Researcher: The target is a thioredoxin domain protein from Exiguobacterium.

Target sequence: MQPIHSSQQFDEATKDHGMVVFTTSWCPDCKRLDMYVDELVKDYPQFNWHVVDRDELPELSDAQEVRGIPSLLYYKDGVKQEHLHSANAKTEMQIRSFLDTIQA

Starting nanobody: QLQLVETGGGLVKPGGSLRLSCVVSGFTVSEYLMAWVRQAPGKELEWVSSIDGPIGYILYEDSVKGRFTISTDNAKNTLYLQMSSLKPEDTAVYYCARLNYRYFEETYWGQGTQVTVSS

The two are predicted to dock like this:
């Protein structure tokens, strides 16, 4: 996944089928996601995968209505289309079910 | 009524040690994700260490590994941070928190305790 470190990078990442993962280093669900995220990127190549450290970019994360981590947000033409809330992003199955519903 | 009350801060020389305590009321410390979070002057909040009571999972920020130890005393409903080999960069207000990474709005904070490491 491509890391996002600024609002400018975020704007670029969200132009064309952007899948943006909001995480932190201390979140147990985020660490579990790290164990299989490479397979997700491989299995869902239709998305341009990016990652935001919520603690690095808290104002950006708040503006996107990220109220928990991990969260997966799908963007098309700079507009948020889908939002997987952290309560529903606990397992690989939950994340794959979300990704399977998105037609890119 | 939920309360988290930090004590044990103070002024210490580089290389010294302090033990921070967080006495918790209104919930059982061992049932939640508890953390120490710090804010140095002019800096953003920085997560330091956490202990997830139900799963027994302990994490440390890289710069404090081997120097800081997080623990609980369930009989006293208290969270601790044992700090050793203190450096000037550890100077900050240290907050005890009950974190909820799935629901940020369910996070609770103490008032903070000042730690000053004077060169």
């Amino acid at each position: 996944m491509q890391p996002i470190h600024s609002s400018q990078q975020f704007d670029e990442a969200t132009k064309d089928h952007g899948m943006v993962v909001f995480t932190t280093s201390w979140c147990p669900d985020c660490k579990r996601l790290d164990m299989y995220v490479d397979e997700l990127v491989k299995d869902y190549p239709q998305f341009n995968w990016h990652v935001v450290d919520r603690d690095e970019l808290p104002e950006l994360s708040d503006a996107q209505e990220v109220r928990g981590i991990p969260s997966l947000l799908y963007y098309k033409d700079g507009v948020k289309q889908e939002h997987l809330h952290s309560a529903n992003a606990k397992t690989e199955m939950q994340i794959r079910s979300f990704l399977d519903t998105i037609q890119a | 009524q939920l309360q988290l009350v930090e004590t044990g801060g103070g002024l210490v020389k580089p290389g010294g040690s302090l033990r921070l305590s967080c006495v918790v009321s209104g919930f059982t410390v061992s049932e939640y994700l508890m953390a120490w979070v710090r804010q140095a002057p002019g800096k953003e909040l920085e997560w330091v260490s956490s202990i997830d009571g139900p799963i027994g999972y302990i994490l440390y920020e890289d710069s404090v590994k081997g120097r800081f130890t997080i623990s609980t005393d369930n009989a006293k409903n208290t969270l601790y941070l044992q700090m050793s080999s203190l450096k000037p960069e550890d100077t900050a207000v240290y907050y005890c928190a009950r974190l909820n990474y799935r629901y940020f709005e369910e996070t609770y904070w103490g008032q903070g305790t000042q730690v000053t490491v004077s060169s």

The structures and binding effects here are model predictions, so experiments might show something different.

If the binder carried F104P, numbering sequentially along each chain, would it lose grip on the target?

Modeller: Yes, its predicted grip would loosen sharply. In CDR3, F104 rests against target R54, V66, R67, G68 and I69, and its backbone hydrogen-bonds to that of R67. Proline lacks both the aromatic ring and a backbone NH, which may be why the variant has no reliable placement. F104 stays.

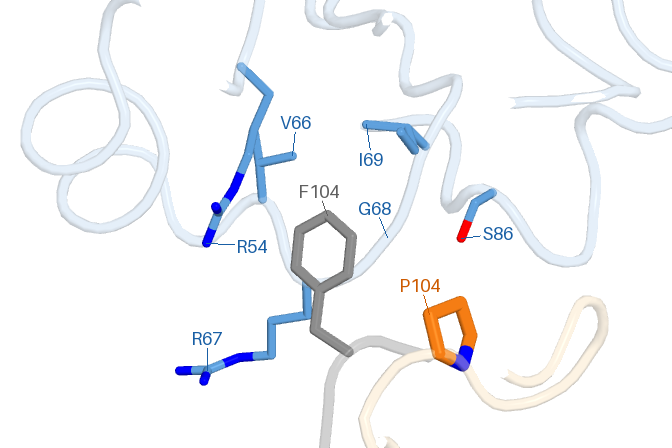
F104P laid onto the earlier pose, with the old side chain gray, the new one orange and target residues, including R54, R67 and I69, blue. The close-ups each come from a single predicted structure, whose polar contacts are dashed; only those that persist from model to model count as bonds in the text.

Researcher: Is G53Q bad news for binding?

Modeller: No, good news: predicted binding rises. Neither glycine nor glutamine at this CDR2 position makes a lasting target contact, so the contacts don't explain the gain. This becomes the best design so far.

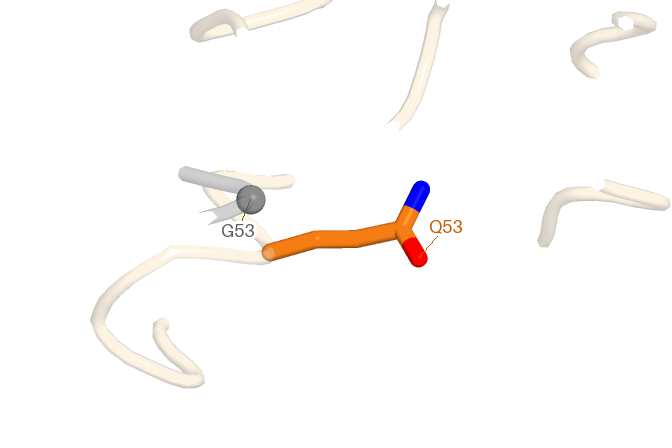
G53Q, with no target residue close enough to be drawn.

Researcher: Would F104L make that binder better?

Modeller: Probably not; it looks far worse, with no dependable predicted pose. Leucine keeps the backbone NH and is hydrophobic, so the target surface around R54 and R67 to I69 seems to need the broad, flat ring itself.

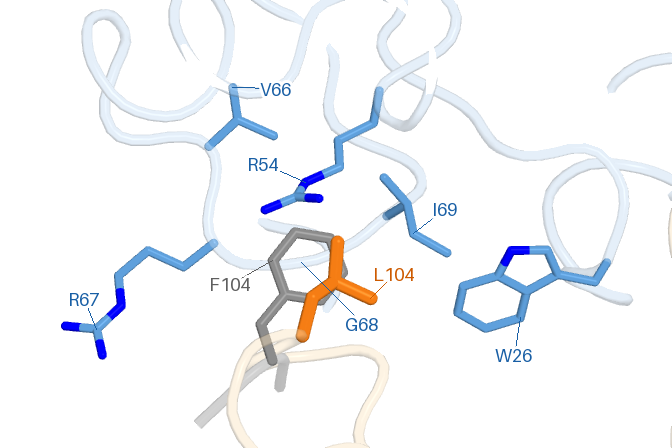
F104L among target W26, R54 and V66 to I69.

Researcher: Determine whether binding rises after F104P, now with Q53 present.

Modeller: No, it is predicted to fall steeply. The complex is again uncertain, so Q53 apparently cannot make up for losing the ring and constraining the backbone beside target R67.

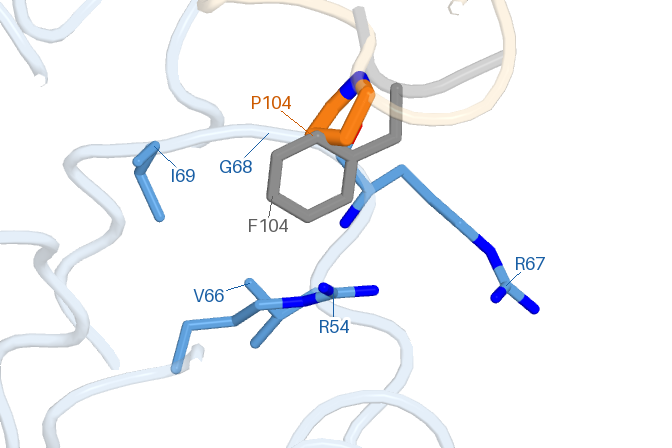
F104P overlaid on the earlier pose, beside target R54 and V66 to I69.

Researcher: True or false: compared with the best design so far, Y101I changes binding very little.

Modeller: False; computed binding deteriorates badly. Y101 in CDR3 lies against target W26, C27, P28, D29 and I69, hydrogen-bonds to D29 and pairs backbones with I69. The variant finds no convincing pose, plausibly because short, branched isoleucine can neither span that patch nor bond to D29.

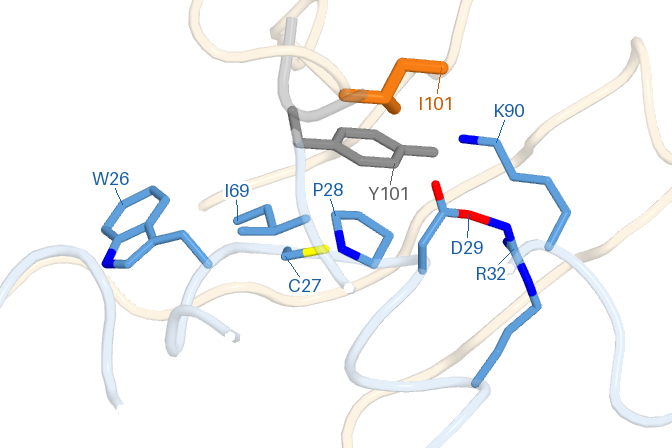
Y101I beside target W26 to D29 and I69.

Researcher: Claim: the Y101R variant and the best design so far bind about equally. True or false?

Modeller: False; the variant is predicted to bind far worse, and its placement is unresolved. Arginine could in principle pair with target D29, but a flexible, charged chain is probably a poor substitute for a ring against target W26, P28 and I69.

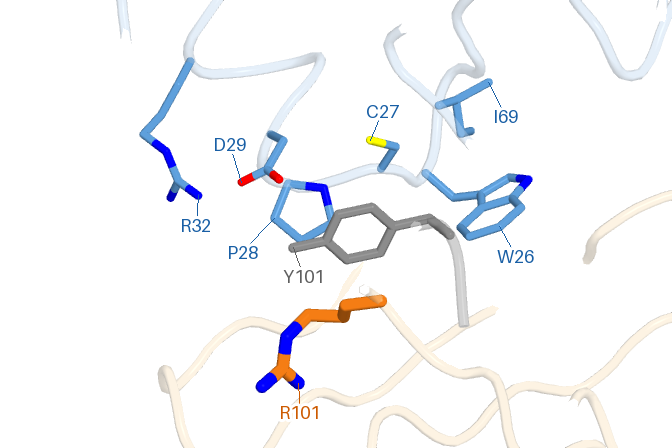
Y101R laid onto the earlier pose, near target W26 to D29, R32 and I69.

Researcher: If the Y101F variant were made, would it lose grip?

Modeller: Yes, its modelled grip would loosen greatly, leaving no trustworthy pose. Only the hydroxyl is removed, which suggests that the hydrogen bond to target D29 is essential and a ring alone is insufficient. Y101 stays.

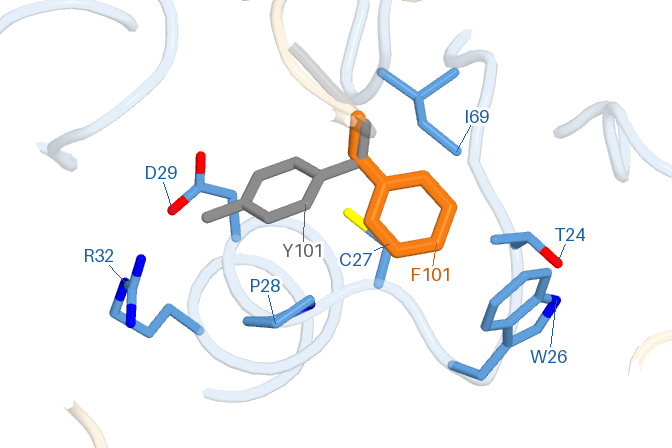
Y101F with target W26 to D29 and I69.

Researcher: Is Y57F together with R102E bad news for binding?

Modeller: Yes, predicted binding suffers. In CDR3, R102 forms a salt bridge with target D29, though it sits near the like charges of target R32 and K90. Glutamate bridges to K90 instead, keeps the backbone hydrogen bond to target S86 and touches target A87, which binder Y103 lets go.

In CDR2, F57 keeps tyrosine's contact with target P28, and both it and binder L59 now reach target K31. Losing the D29 bridge may outweigh these gains, but the mutations' effects cannot be separated. Neither is kept.

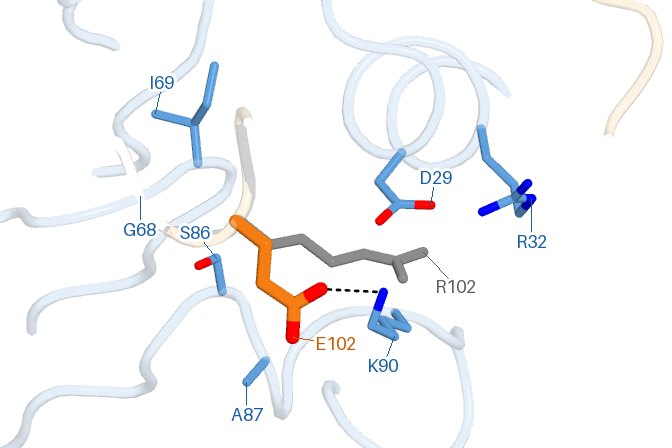
R102E among target D29, R32, S86, A87 and K90.

Researcher: Would Y57R make the binder better?

Modeller: Probably not; it looks far worse, and no clear complex is predicted. Y57 sits against target P28, a favorable kind of pairing between aromatic and proline rings. Arginine presumably gives that up while bringing positive charge near target K31.

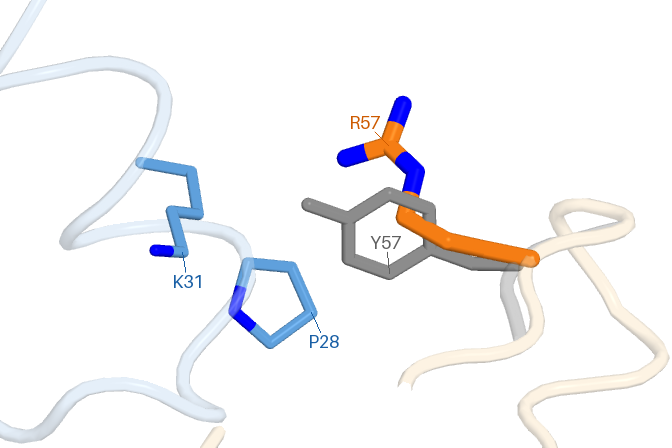
Y57R overlaid on the earlier pose, beside target P28 and K31.

Researcher: Determine whether binding rises after L59Y.

Modeller: Yes, it rises in the prediction. Leucine at this CDR2 position touches target W26; tyrosine keeps that contact, extends to target S25 and hydrogen-bonds to it. A larger side chain with a polar tip seems to suit this loop. Elsewhere, binder W47 picks up target D55 and binder Y57 picks up W26, while binder F104 loses target V66. Y59 joins Q53 in the best design so far.

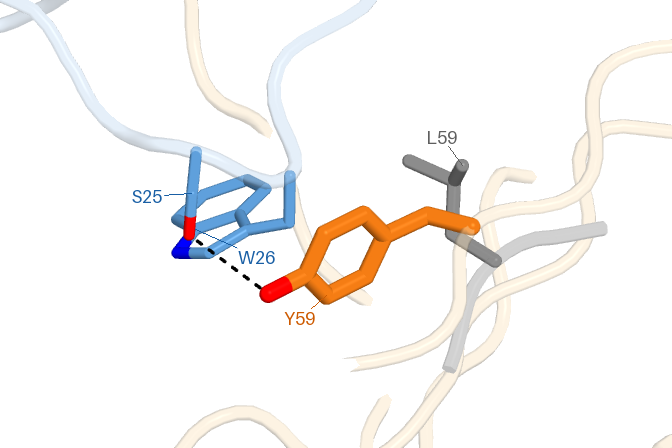
L59Y beside target S25 and W26.

Researcher: True or false: S50T with G56N changes binding very little.

Modeller: False; predicted binding improves. Both lie in CDR2. S50 only grazes target W26, whereas threonine, with its extra methyl group, settles against it. Binder position 56 has no persistent target contact before or after. The added packing is a plausible cause, but neither mutation appears alone. Both are carried forward.

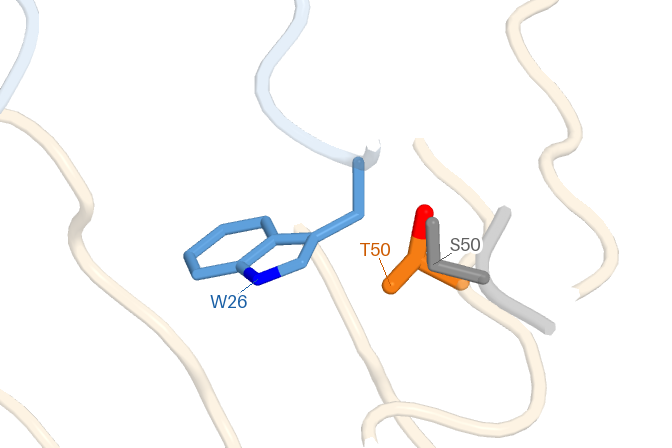
S50T next to target W26.

Researcher: Claim: a variant with Y103F and E105Y binds about as well as the best design so far. True or false?

Modeller: False; it is expected to bind far worse. In CDR3, F103 retains tyrosine's contact with target A87 and adds target H85. Binder E105 just brushes target R67, and Y105 has no stable contact. Losing a hydroxyl, or a negative charge near R67, might matter, but the contacts don't account for so large a drop.

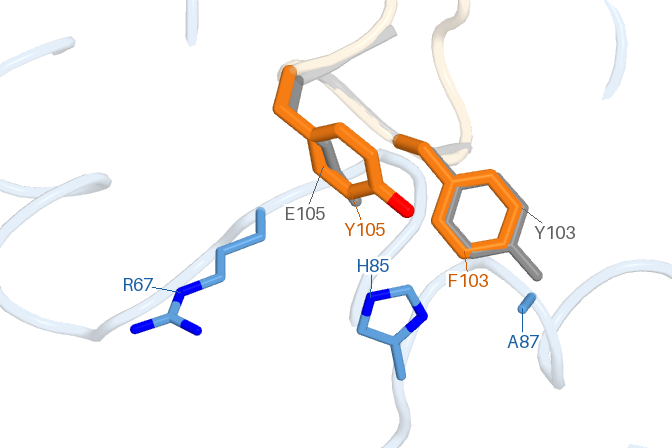
Y103F and E105Y with target R67, H85 and A87.

Researcher: If the F104Y variant were made, would it lose grip?

Modeller: Yes, its computed grip would loosen a great deal. Yet tyrosine preserves the packing against target R54, R67, G68 and I69 and the backbone bond to R67, and even adds a hydrogen bond to R54. The contacts leave the loss unexplained, though accommodating a hydroxyl here may cost more than that bond returns.

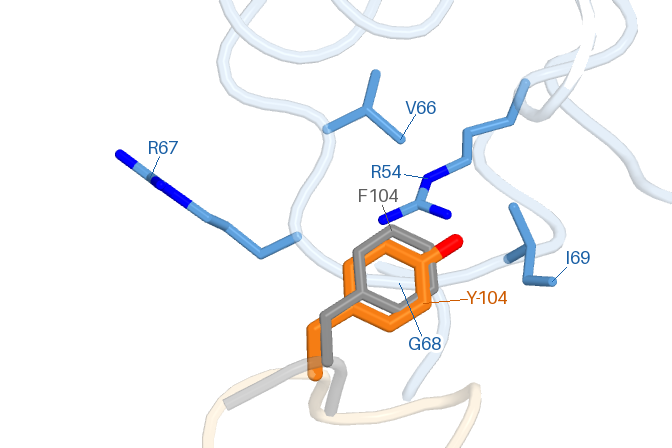
F104Y against target R54 and V66 to I69.

Researcher: Is Y57K bad news for binding?

Modeller: Yes, predicted binding suffers severely, with no settled pose. In the best design so far, Y57 lies against target W26, P28 and K31 and hydrogen-bonds to the backbone of W26. Like arginine, lysine probably fails to replace the ring and may be repelled by K31.

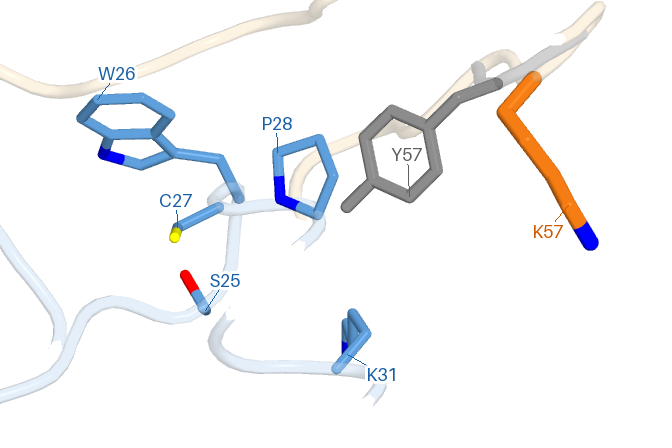
Y57K laid onto the earlier pose, near target S25 to P28 and K31.

Researcher: Would L33F with D52K make the binder better?

Modeller: Probably not; it looks far worse, and the prediction cannot place it reliably. L33 in CDR1 touches target W26, while D52 in CDR2 only skims target P28. Phenylalanine might crowd W26, or the charge reversal might disturb CDR2; either or both could be responsible.

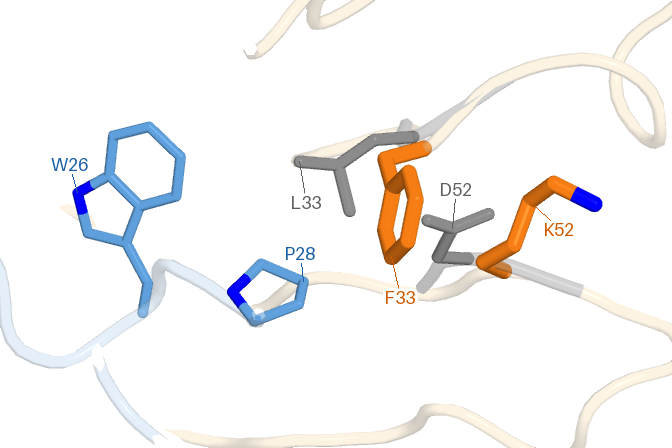
L33F and D52K overlaid on the earlier pose, with target W26 and P28.

Researcher: Determine whether binding rises after T50M with Y103D.

Modeller: No, modelled binding falls a long way. Methionine still touches target W26, but D103 gives up target A87 for glancing contact with target R67 and G68. Binder W47 also loses target D55, binder Y57 its packing against W26, and binder Y59 its hydrogen bond to target S25. The longer methionine may displace its neighbors, although the aspartate could matter as much.

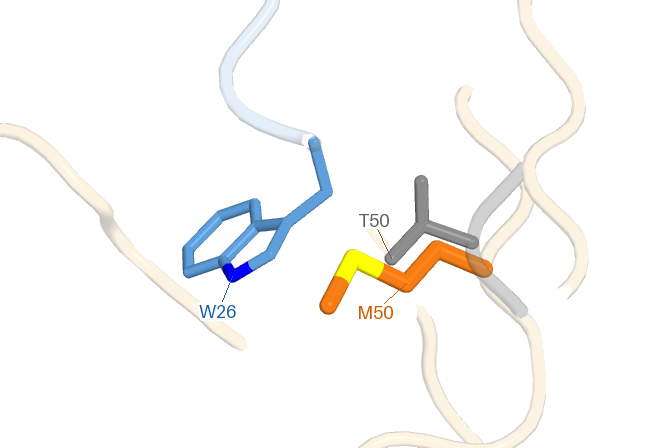
T50M next to target W26.

Researcher: True or false: Y57D changes binding very little.

Modeller: False; predicted binding deteriorates sharply, and no credible pose emerges. Aspartate might seem a match for target K31, yet it fares like the positive replacements. That points to loss of tyrosine's fit against target W26 and P28 as the shared problem, whatever the sign of the charge.

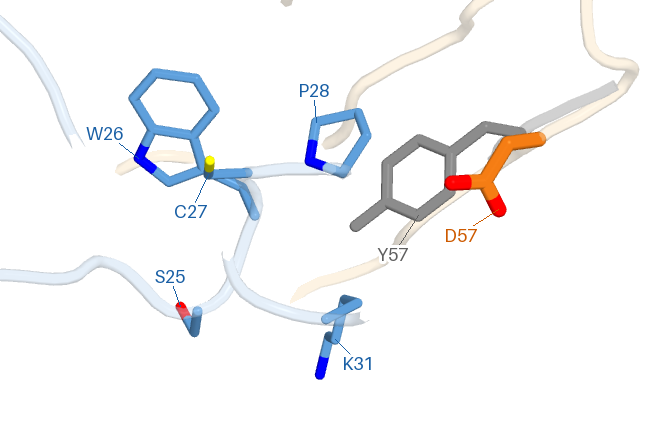
Y57D laid onto the earlier pose, beside target S25 to P28 and K31.

Researcher: Claim: a variant with Y101F and E105I and the best design so far bind about equally. True or false?

Modeller: False; the variant binds far worse in the prediction, and its position is uncertain. Binder E105 has only a marginal contact with target R67, whereas Y101 hydrogen-bonds to target D29. Y101F alone is very damaging in an earlier design, so it probably suffices here, and E105I offers no rescue.

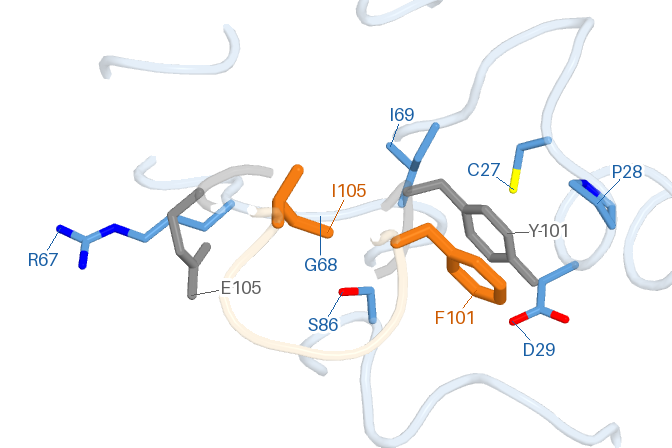
Y101F and E105I overlaid on the earlier pose, near target P28, D29, R67 and I69.

Researcher: If the R102N variant were made, would it lose grip?

Modeller: Yes, its predicted grip would loosen drastically. R102 bridges to target D29, makes a backbone hydrogen bond to target S86 and lies against S86 and K90. Short, neutral asparagine merely grazes target R67 and G68, and binder Y103 loses target A87. As with the variant containing R102E, this suggests that arginine's reach and charge are worth its closeness to K90. R102 stays.

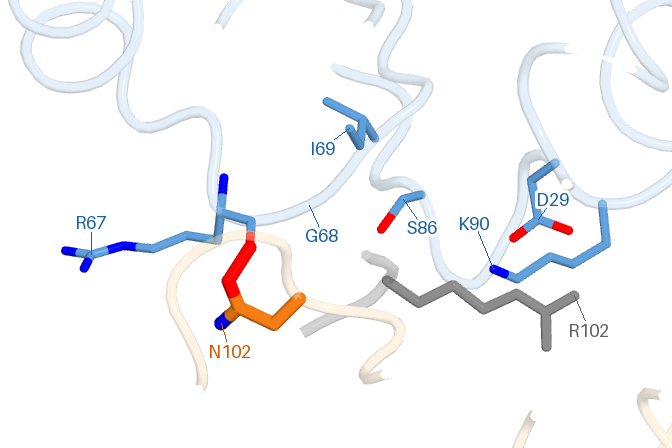
R102N among target D29, R67, G68, S86 and K90.

Researcher: Which design is best overall?

Modeller: The one carrying S50T, G53Q, G56N and L59Y. It is predicted to bind far better than the start, with a confidently modelled interface.

Final sequence: QLQLVETGGGLVKPGGSLRLSCVVSGFTVSEYLMAWVRQAPGKELEWVSTIDQPINYIYYEDSVKGRFTISTDNAKNTLYLQMSSLKPEDTAVYYCARLNYRYFEETYWGQGTQVTVSS

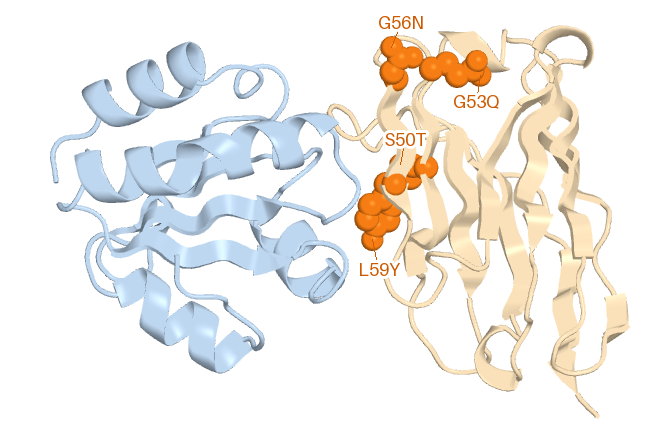
The whole final complex, with the target pale blue, the binder pale orange and side chains that differ from the start as orange spheres.

Researcher: What does this target want from a binder?

Modeller: The predictions favor surrounding target W26 with aromatic and aliphatic groups, supplied by binder L33, W47, T50, Y57, Y59, L99 and Y101. Tyrosine suits positions 57 and 59, where it combines packing with hydrogen bonds to the target's W26 backbone and S25, respectively. Threonine at 50 is favored together with N56, and Q53 helps without an evident contact.

In CDR3, they favor tyrosine at 101 and arginine at 102, both engaging target D29, and phenylalanine at 104 against target R54 and R67 to I69. Backbone hydrogen bonds from binder 101 and 104 to target I69 and R67 complete that fit.

They argue against charged residues at 57, asparagine at 102, and even conservative changes at 101 and 104: removing a hydroxyl from one or adding it to the other carries a large predicted cost. The pairs Y57F with R102E, Y103F with E105Y, L33F with D52K, and T50M with Y103D are also disfavored, though each mutation's share remains unknown.